# A minibinder for a cupin type-2 domain-containing protein

The target is a cupin type-2 domain-containing protein from Desulfovibrio sp. TomC.

Target sequence: MTFKDMLDLSGSELSVNALPAGVSVPFTHWHKRNEEVYVVLSGTGQFYVDGDEFAVAQGSVIRVSPAGERCLKADATSPLLYLCLQTEANSLVQATENDGVIVASKPSWL

Starting binder: MSLKERLKEAIKKLKELVAKHPTGDKTNVLKIDFEPIAEPLKNLAKAKTKEELEEAVLAIIEAIINQ

Folding the sequences together gives this model.
Amino acid sequence: MTFKDMLDLSGSELSVNALPAGVSVPFTHWHKRNEEVYVVLSGTGQFYVDGDEFAVAQGSVIRVSPAGERCLKADATSPLLYLCLQTEANSLVQATENDGVIVASKPSWL
Amino acid sequence: MSLKERLKEAIKKLKELVAKHPTGDKTNVLKIDFEPIAEPLKNLAKAKTKEELEEAVLAIIEAIINQ
């Protein structure tokens, strides 16, 4: 779910997201212009950026710069509920599917 | 202050907060106290209208930045 159109945001997109237990975002990607801030609201999981993997849980806040190649998954025993703020450092002009770039590198679980 | 204006200010402050925690070359990672967020999170789970969802999410962000 996104709030961009409802709140007439011009430089940010905000979504509430859920990954079922054991489910990963199915790819690693980066953005040309936008940074992302993730806020974990419930559950536990693993976050990946540029080959580094680390655990996340309720209360984790993660910012990833545009060029960071990121992915995340829910742990096998817990779904992961999180906010994702995609926001302009100087613009959210490509808040579309075409801004994300899928890459070949992957975390250990893909 | 309108919901839109509150959200813009909260987003700005959230960006400022995370910027204080450089962790890696392309990451900022921090752990927040979740107790102030517990009530807004319950409101998010109970929300039935678009407006209720928006207010709950905004309250979560405001609770984060006011720590």
């Amino acid at each position: 779910m996104t709030f961009k159109d409802m709140l007439d945001l011009s430089g940010s997109e905000l979504s509430v997201n859920a990954l079922p237990a054991g489910v990963s975002v199915p790819f690693t990607h980066w953005h040309k212009r936008n940074e992302e801030v993730y806020v974990v609201l419930s559950g536990t999981g693993q976050f990946y950026v540029d080959g580094d993997e680390f655990a996340v849980a309720q209360g984790s806040v993660i910012r990833v710069s545009p060029a960071g190649e990121r992915c995340l998954k829910a742990d096998a025993t817990s779904p992961l509920l999180y906010l994702c703020l995609q926001t302009e450092a100087n613009s959210l002009v490509q808040a579309t599917e075409n801004d994300g770039v899928i890459v070949a590198s992957k975390p250990s679980w893909l | 202050m309108s919901l839109k204006e509150r959200l813009k200010e909260a987003i700005k402050k959230l960006k400022e907060l995370v910027a204080k925690h450089p962790t890696g070359d392309k990451t900022n990672v921090l752990k927040i106290d979740f107790e102030p967020i517990a009530e807004p999170l319950k409101n998010l789970a109970k929300a039935k209208t678009k407006e209720e969802l928006e207010e709950a999410v905004l309250a979560i962000i405001e609770a984060i930045i006011n720590q």

All structures and binding effects described here are computed, and none is measured.

## The strand and its flanking loops

The first candidate changes the binder's lysine 26 to glycine and phenylalanine 34 to tyrosine. These loop residues flank the binder's strand. On the target, Lys26 forms a salt bridge with Asp50, pairs backbones with Ser65 and lies against Ala67 and Gly68, while Phe34 touches Leu41 and Gln58. The variant is predicted to engage much less strongly than the starting design, our reference. No reliable pose emerges, perhaps because glycine forfeits the salt bridge and loosens the loop.

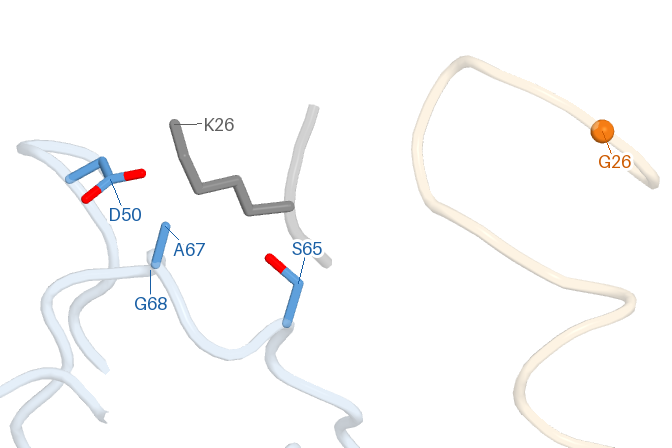
Lysine 26 to glycine, overlaid on the earlier pose near target Asp50 and Ser65, with the old side chain gray, the new orange and the target blue. Each close-up shows one of several predicted models, with close polar atoms joined by dashes; the discussion ignores those that don't recur across predictions.

Next come lysine 26 to isoleucine and lysine 50 to tryptophan. The binder's Lys50, in its third helix, touches target Met6. The binder bearing both is predicted to underperform the reference badly. Its placement is uncertain, but isoleucine cannot pair with target Asp50 either, and tryptophan adds considerable bulk.

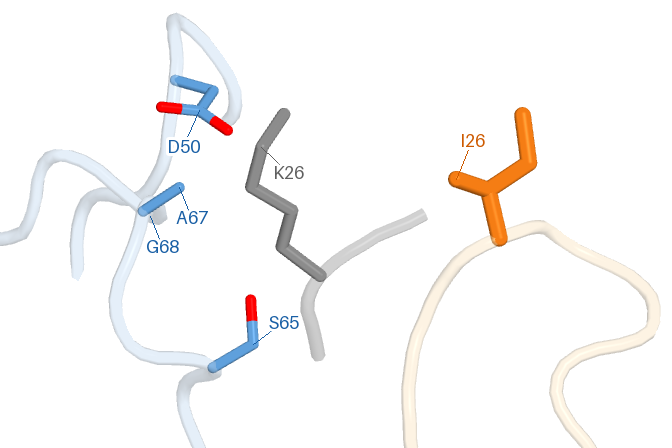
Lysine 26 to isoleucine, overlaid on the earlier pose near target Asp50 and Ser65.

Within the strand, threonine 27 goes to valine and isoleucine 32 to valine. Thr27 touches target Val49, while Ile32 pairs backbones with target Gly59 and packs against it and Val61. When these are applied, predicted binding weakens. Both valines keep those contacts, although binder Lys15 loses a hydrogen bond to the backbone of target Glu88. The local contacts leave the decline unexplained.

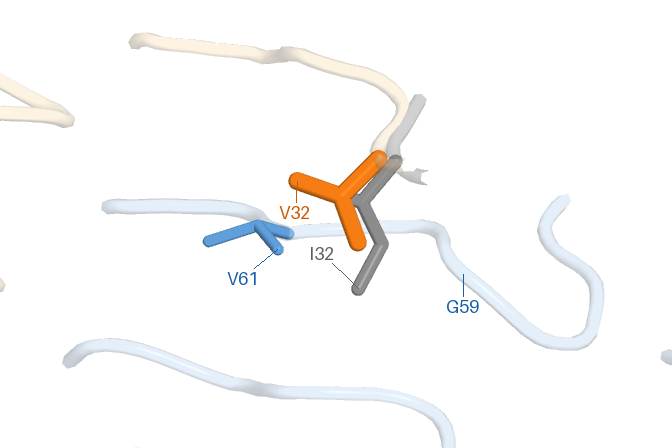
Isoleucine 32 to valine, beside target Gly59 and Val61.

## The helices and the sheet edge

Leucine 14 to glutamine now accompanies lysine 26 to isoleucine. Leu14, in the binder's first helix, rests on target Val37. The pair seems strongly unfavorable to predicted binding. The model cannot settle on a pose, plausibly because a hydrophobic contact turns polar while the salt bridge to target Asp50 is again removed.

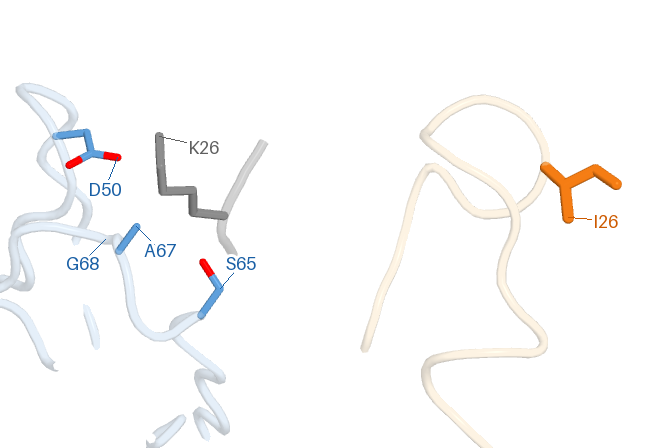
Lysine 26 to isoleucine, superimposed on the earlier pose by target Asp50, Ala67 and Gly68.

The next candidate takes asparagine 28 to aspartate and leucine 44 to glutamate. Asn28 pairs backbones with target Arg63, makes a further hydrogen bond to it and packs against it. Leu44, in the second helix, only grazes target Leu41. I'd call this a heavy loser in the prediction, with no dependable pose. An acid beside arginine looks attractive, but stripping water from two new charges may cost more than it returns.

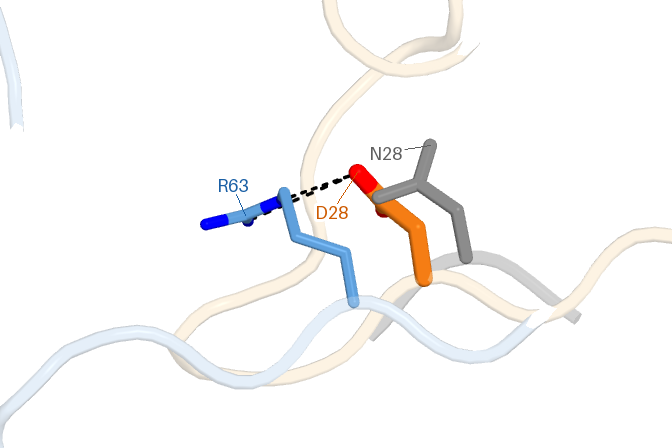
Asparagine 28 to aspartate, beside target Arg63.

Phenylalanine 34 to tyrosine returns, with isoleucine 60 to leucine in the third helix. Both original residues touch target Leu41. This variant is expected to engage far less strongly than the reference, and has no clear docking position. Such modest changes suggest that this patch is sensitive to shape or to an added hydroxyl.

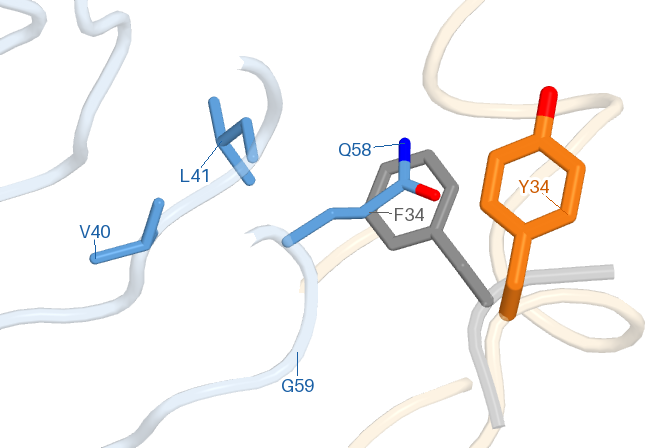
Phenylalanine 34 to tyrosine, near target Leu41 and Gln58.

Now lysine 8 goes to asparagine and leucine 41 to threonine. The binder's Lys8 has no persistent partner, and its Leu41 meets the target's own Leu41. The binder bearing these is predicted to outperform the reference, and replaces it. Asn8 brushes target Leu9, Ser10 and Ser12, and Thr41 only skims target Leu41. Binder Leu44 gains target Val16, while the first helix loses contacts with target Leu7, Val37 and Glu88. The helices may be settling differently, but I can't credit either substitution alone.

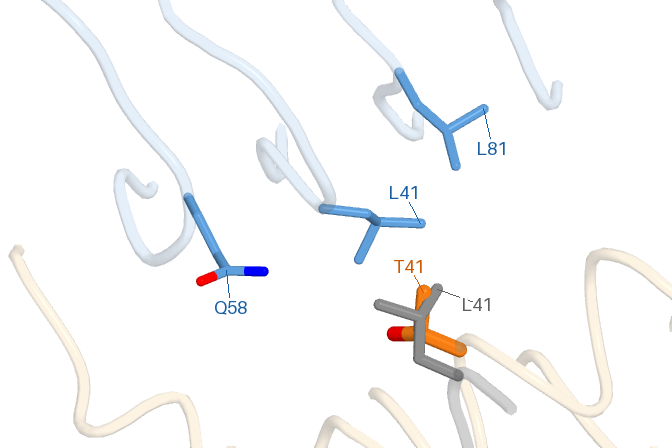
Leucine 41 to threonine, near target Leu41, Gln58 and Leu81.

The following candidate changes leucine 30 to tyrosine and isoleucine 64 to valine. Leu30 pairs backbones with target Val61, and Ile64 rests on target Val39. With these applied, predicted binding weakens sharply and the pose becomes unreliable. A large ring could crowd the paired strands, and valine could fall short of its partner.

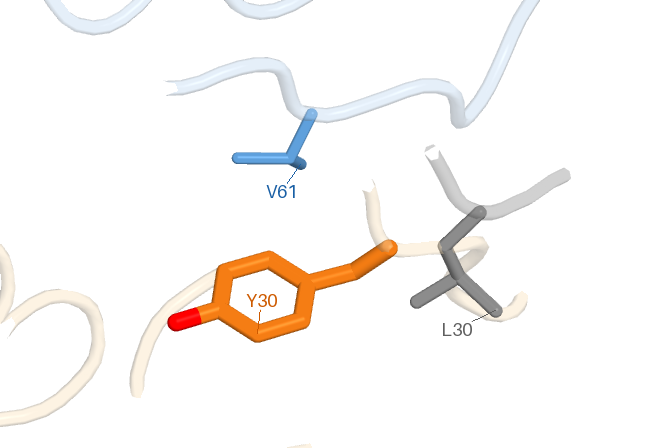
Leucine 30 to tyrosine, beside target Val61.

Isoleucine 11 to glutamine comes with phenylalanine 34 to leucine. In the reference, Ile11 touches target Leu85, and Phe34 lies against target Gln58. The combination seems highly unfavorable to computed binding. Without a trustworthy pose, I can only infer a cost from putting an amide against leucine, removing the ring, or both.

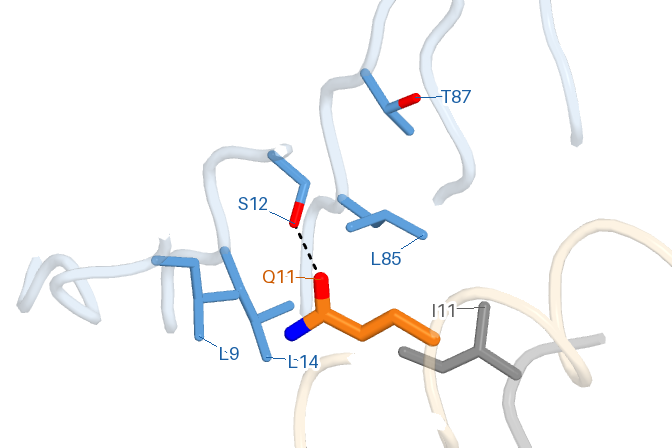
Isoleucine 11 to glutamine, near target Leu14, Leu85 and Thr87.

At the strand's entrance, lysine 26 goes to tyrosine and threonine 27 to aspartate, replacing the partners of target Asp50 and Val49. I'd call this a predicted loser by a wide margin, with no convincing pose. A positive charge leaves and a negative one arrives near target Asp50, so repulsion is a reasonable suspicion.

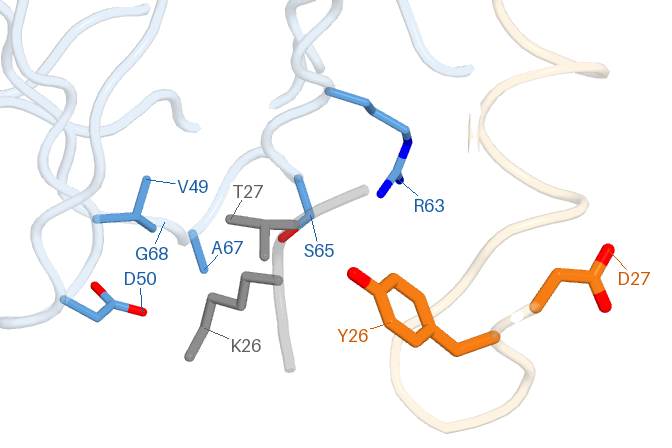
Lysine 26 to tyrosine and threonine 27 to aspartate, overlaid on the earlier pose near target Val49 and Asp50.

## The first helix and its neighbors

Here lysine 15 goes to alanine and valine 18 to methionine. Lys15 forms a salt bridge with target Glu35 and touches Thr87, while Val18 scarcely reaches target Val61 and Arg63. The variant is predicted to engage more strongly, and becomes the reference. Ala15 still touches target Glu35, and Met18 packs against target Val61, Ile62 and Arg63. Binder Asn8 gains hydrogen bonds to target Ser12 and the Ser10 backbone, and binder Ile11 also reaches Ser12. Methionine's reach and a snugger helix probably outweigh the lost salt bridge.

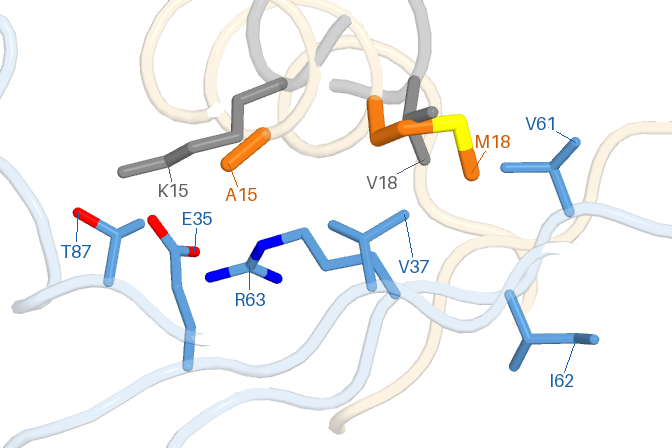
Lysine 15 to alanine and valine 18 to methionine, near target Glu35, Val61, Ile62 and Arg63.

Next are leucine 7 to tyrosine and isoleucine 32 to glutamine. Leu7 touches target Leu9, and Ile32 covers target Gly59 and Val61. The binder bearing them falls far below the reference in the prediction and cannot be placed with confidence. Valine at 32 preserves the pose, so polarity there may be the trouble, though the bulky tyrosine is equally suspect.

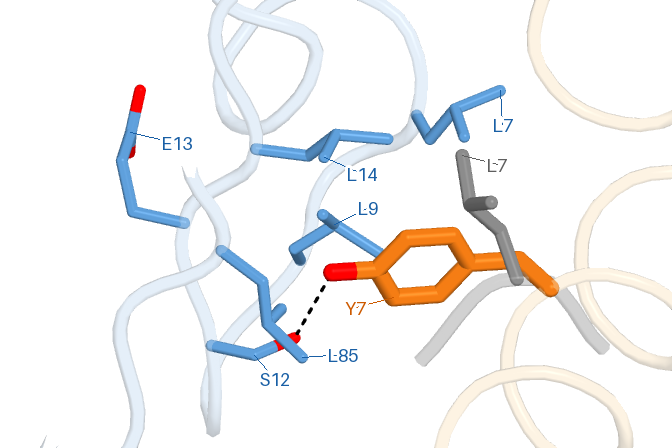
Leucine 7 to tyrosine, near target Leu7, Leu9 and Leu14.

Leucine 30 to histidine is paired with lysine 50 to glycine. Leu30 pairs with the backbone of target Val61, and Lys50 now touches target Leu7. When these are applied, binding should weaken, according to the model. His30 keeps the backbone pairing and binder Met18 gains target Val37, but Gly50 has no lasting contact. That loss, or glycine's poor helix-forming tendency, could contribute.

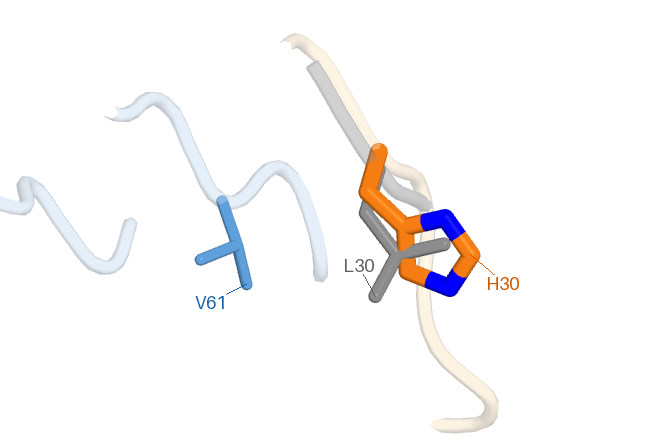
Leucine 30 to histidine, beside target Val61.

Another candidate takes threonine 27 to glutamine and leucine 44 to tyrosine. The original residues rest on target Val49 and Val16, respectively. The pair seems very unfavorable to predicted binding, and yields no secure pose. Both replacements are larger and may fit poorly against those valines.

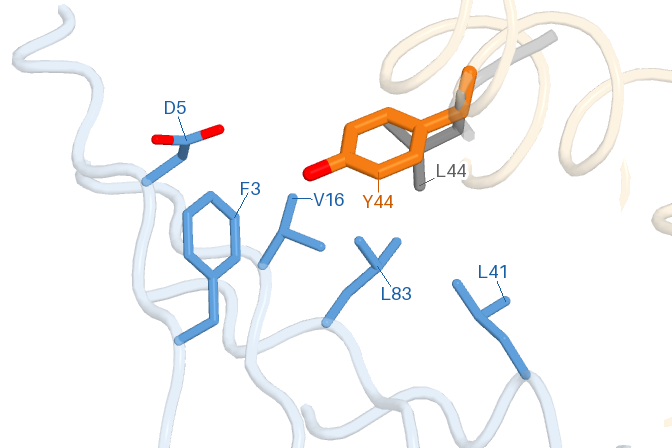
Leucine 44 to tyrosine, overlaid on the earlier pose near target Phe3, Val16 and Leu41.

Alanine 15 to glutamate arrives with leucine 30 to tyrosine, at the contacts with target Glu35 and Val61. I'd call this a severe loser for predicted binding. The pose is unresolved. Glutamate would face another acid, but Tyr30 has already appeared in a poor candidate, so repulsion need not be the cause.

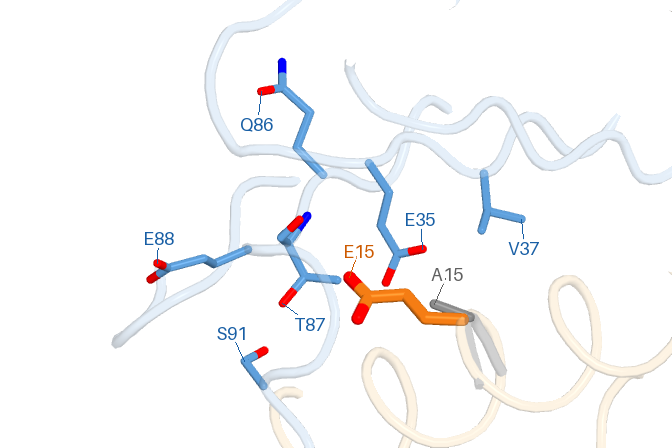
Alanine 15 to glutamate, overlaid on the earlier pose near target Glu35 and Thr87.

## Polar contacts along the strand and first helix

Now glutamate 9 goes to leucine and lysine 31 to glutamine. Glu9 makes no sustained target contact, and Lys31 touches target Gly59. The variant is predicted to engage more strongly than the reference and is carried forward. Leu9 also stays clear of the target, whereas Gln31 hydrogen-bonds to the backbones of target Gln58 and Gly59, and both bonds to and packs against Ser60. An amide can donate and accept hydrogen bonds, making Gln31 the likelier contributor, though it is not tested alone.

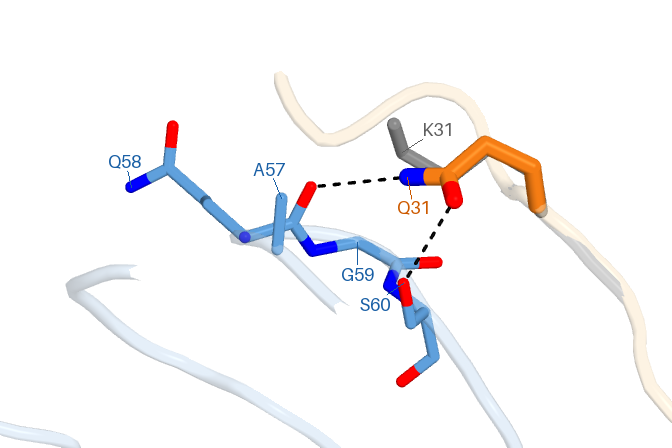
Lysine 31 to glutamine, beside target Gln58, Gly59 and Ser60.

Asparagine 28 to glutamate is combined with phenylalanine 34 to leucine. Asn28 holds target Arg63, and Phe34 touches target Leu41 and Gln58. The binder bearing these is expected to underperform the reference greatly, with no credible pose. Again an acid at 28 brings no evident benefit, though losing the ring could account for the result.

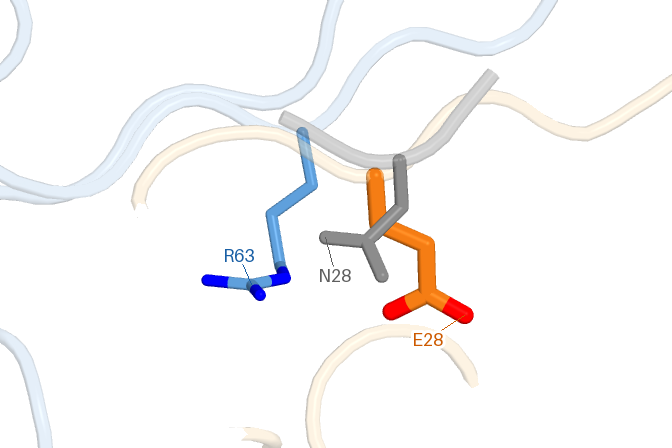
Asparagine 28 to glutamate, beside target Arg63.

In the first helix, isoleucine 11 goes to threonine and alanine 15 to arginine. On the target, Ile11 touches Ser12, Leu85 and Thr87, and Ala15 touches Glu35. With both applied, predicted binding weakens. Arg15 restores the salt bridge to target Glu35, packs against Leu85 and Thr87, and bonds to the Glu88 backbone. However, Thr11 keeps only target Leu85, and binder Asn8 and Lys12 lose hydrogen bonds to target Ser12 and Thr87. Despite some gains elsewhere, the helix may sit less well with a long residue at 15 or a smaller, polar one at 11.

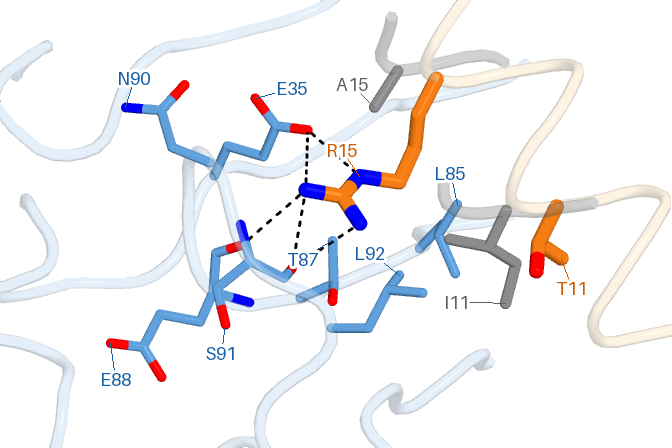
Isoleucine 11 to threonine and alanine 15 to arginine, near target Glu35, Leu85, Thr87 and Glu88.

## What the target favors

The best design carries Asn8, Leu9, Ala15, Met18, Gln31 and Thr41. It is predicted to bind far better than the start, with a confidently modelled interface.

Final binder: MSLKERLNLAIKKLAELMAKHPTGDKTNVLQIDFEPIAEPTKNLAKAKTKEELEEAVLAIIEAIINQ

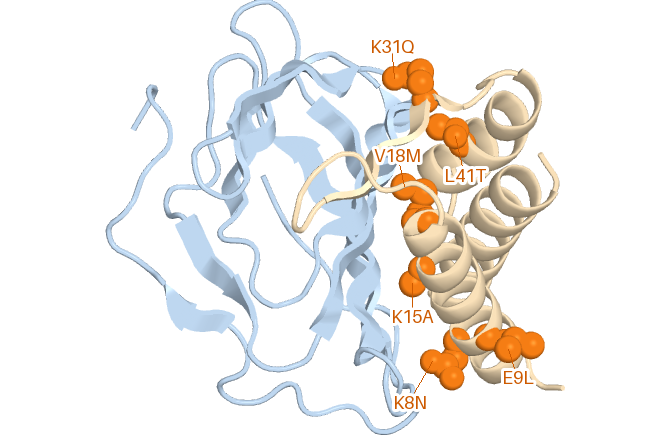
The final complex, with the target pale blue, the binder pale orange and the substituted side chains as orange spheres.

Substitutions always come in pairs, so individual preferences remain inferences. The predictions favor a binder strand paired with the target's backbone from Gly59 to Ser65. Along it, they favor lysine at 26 for target Asp50, threonine at 27 against Val49, and neutral amides at 28 and 31 for Arg63 and Ser60. Leu30, Ile32 and Phe34 are best retained.

On the first helix, the predictions favor Asn8 for target Ser12, hydrophobic Leu7, Ile11 and Leu14, a small residue at 15, and methionine at 18 reaching target Val61 to Arg63. The other helices do best with Thr41 and with aliphatic residues at 44, 60 and 64, facing target Val16, Leu41 and Val39.

They argue against removing Lys26, placing acids at 15, 27, 28 or 44, introducing tyrosine at 7, 30, 34 or 44, and making 11, 14 or 32 polar. A salt bridge to target Glu35 appears dispensable, and the predictions favor a closely fitting helix over restoring it.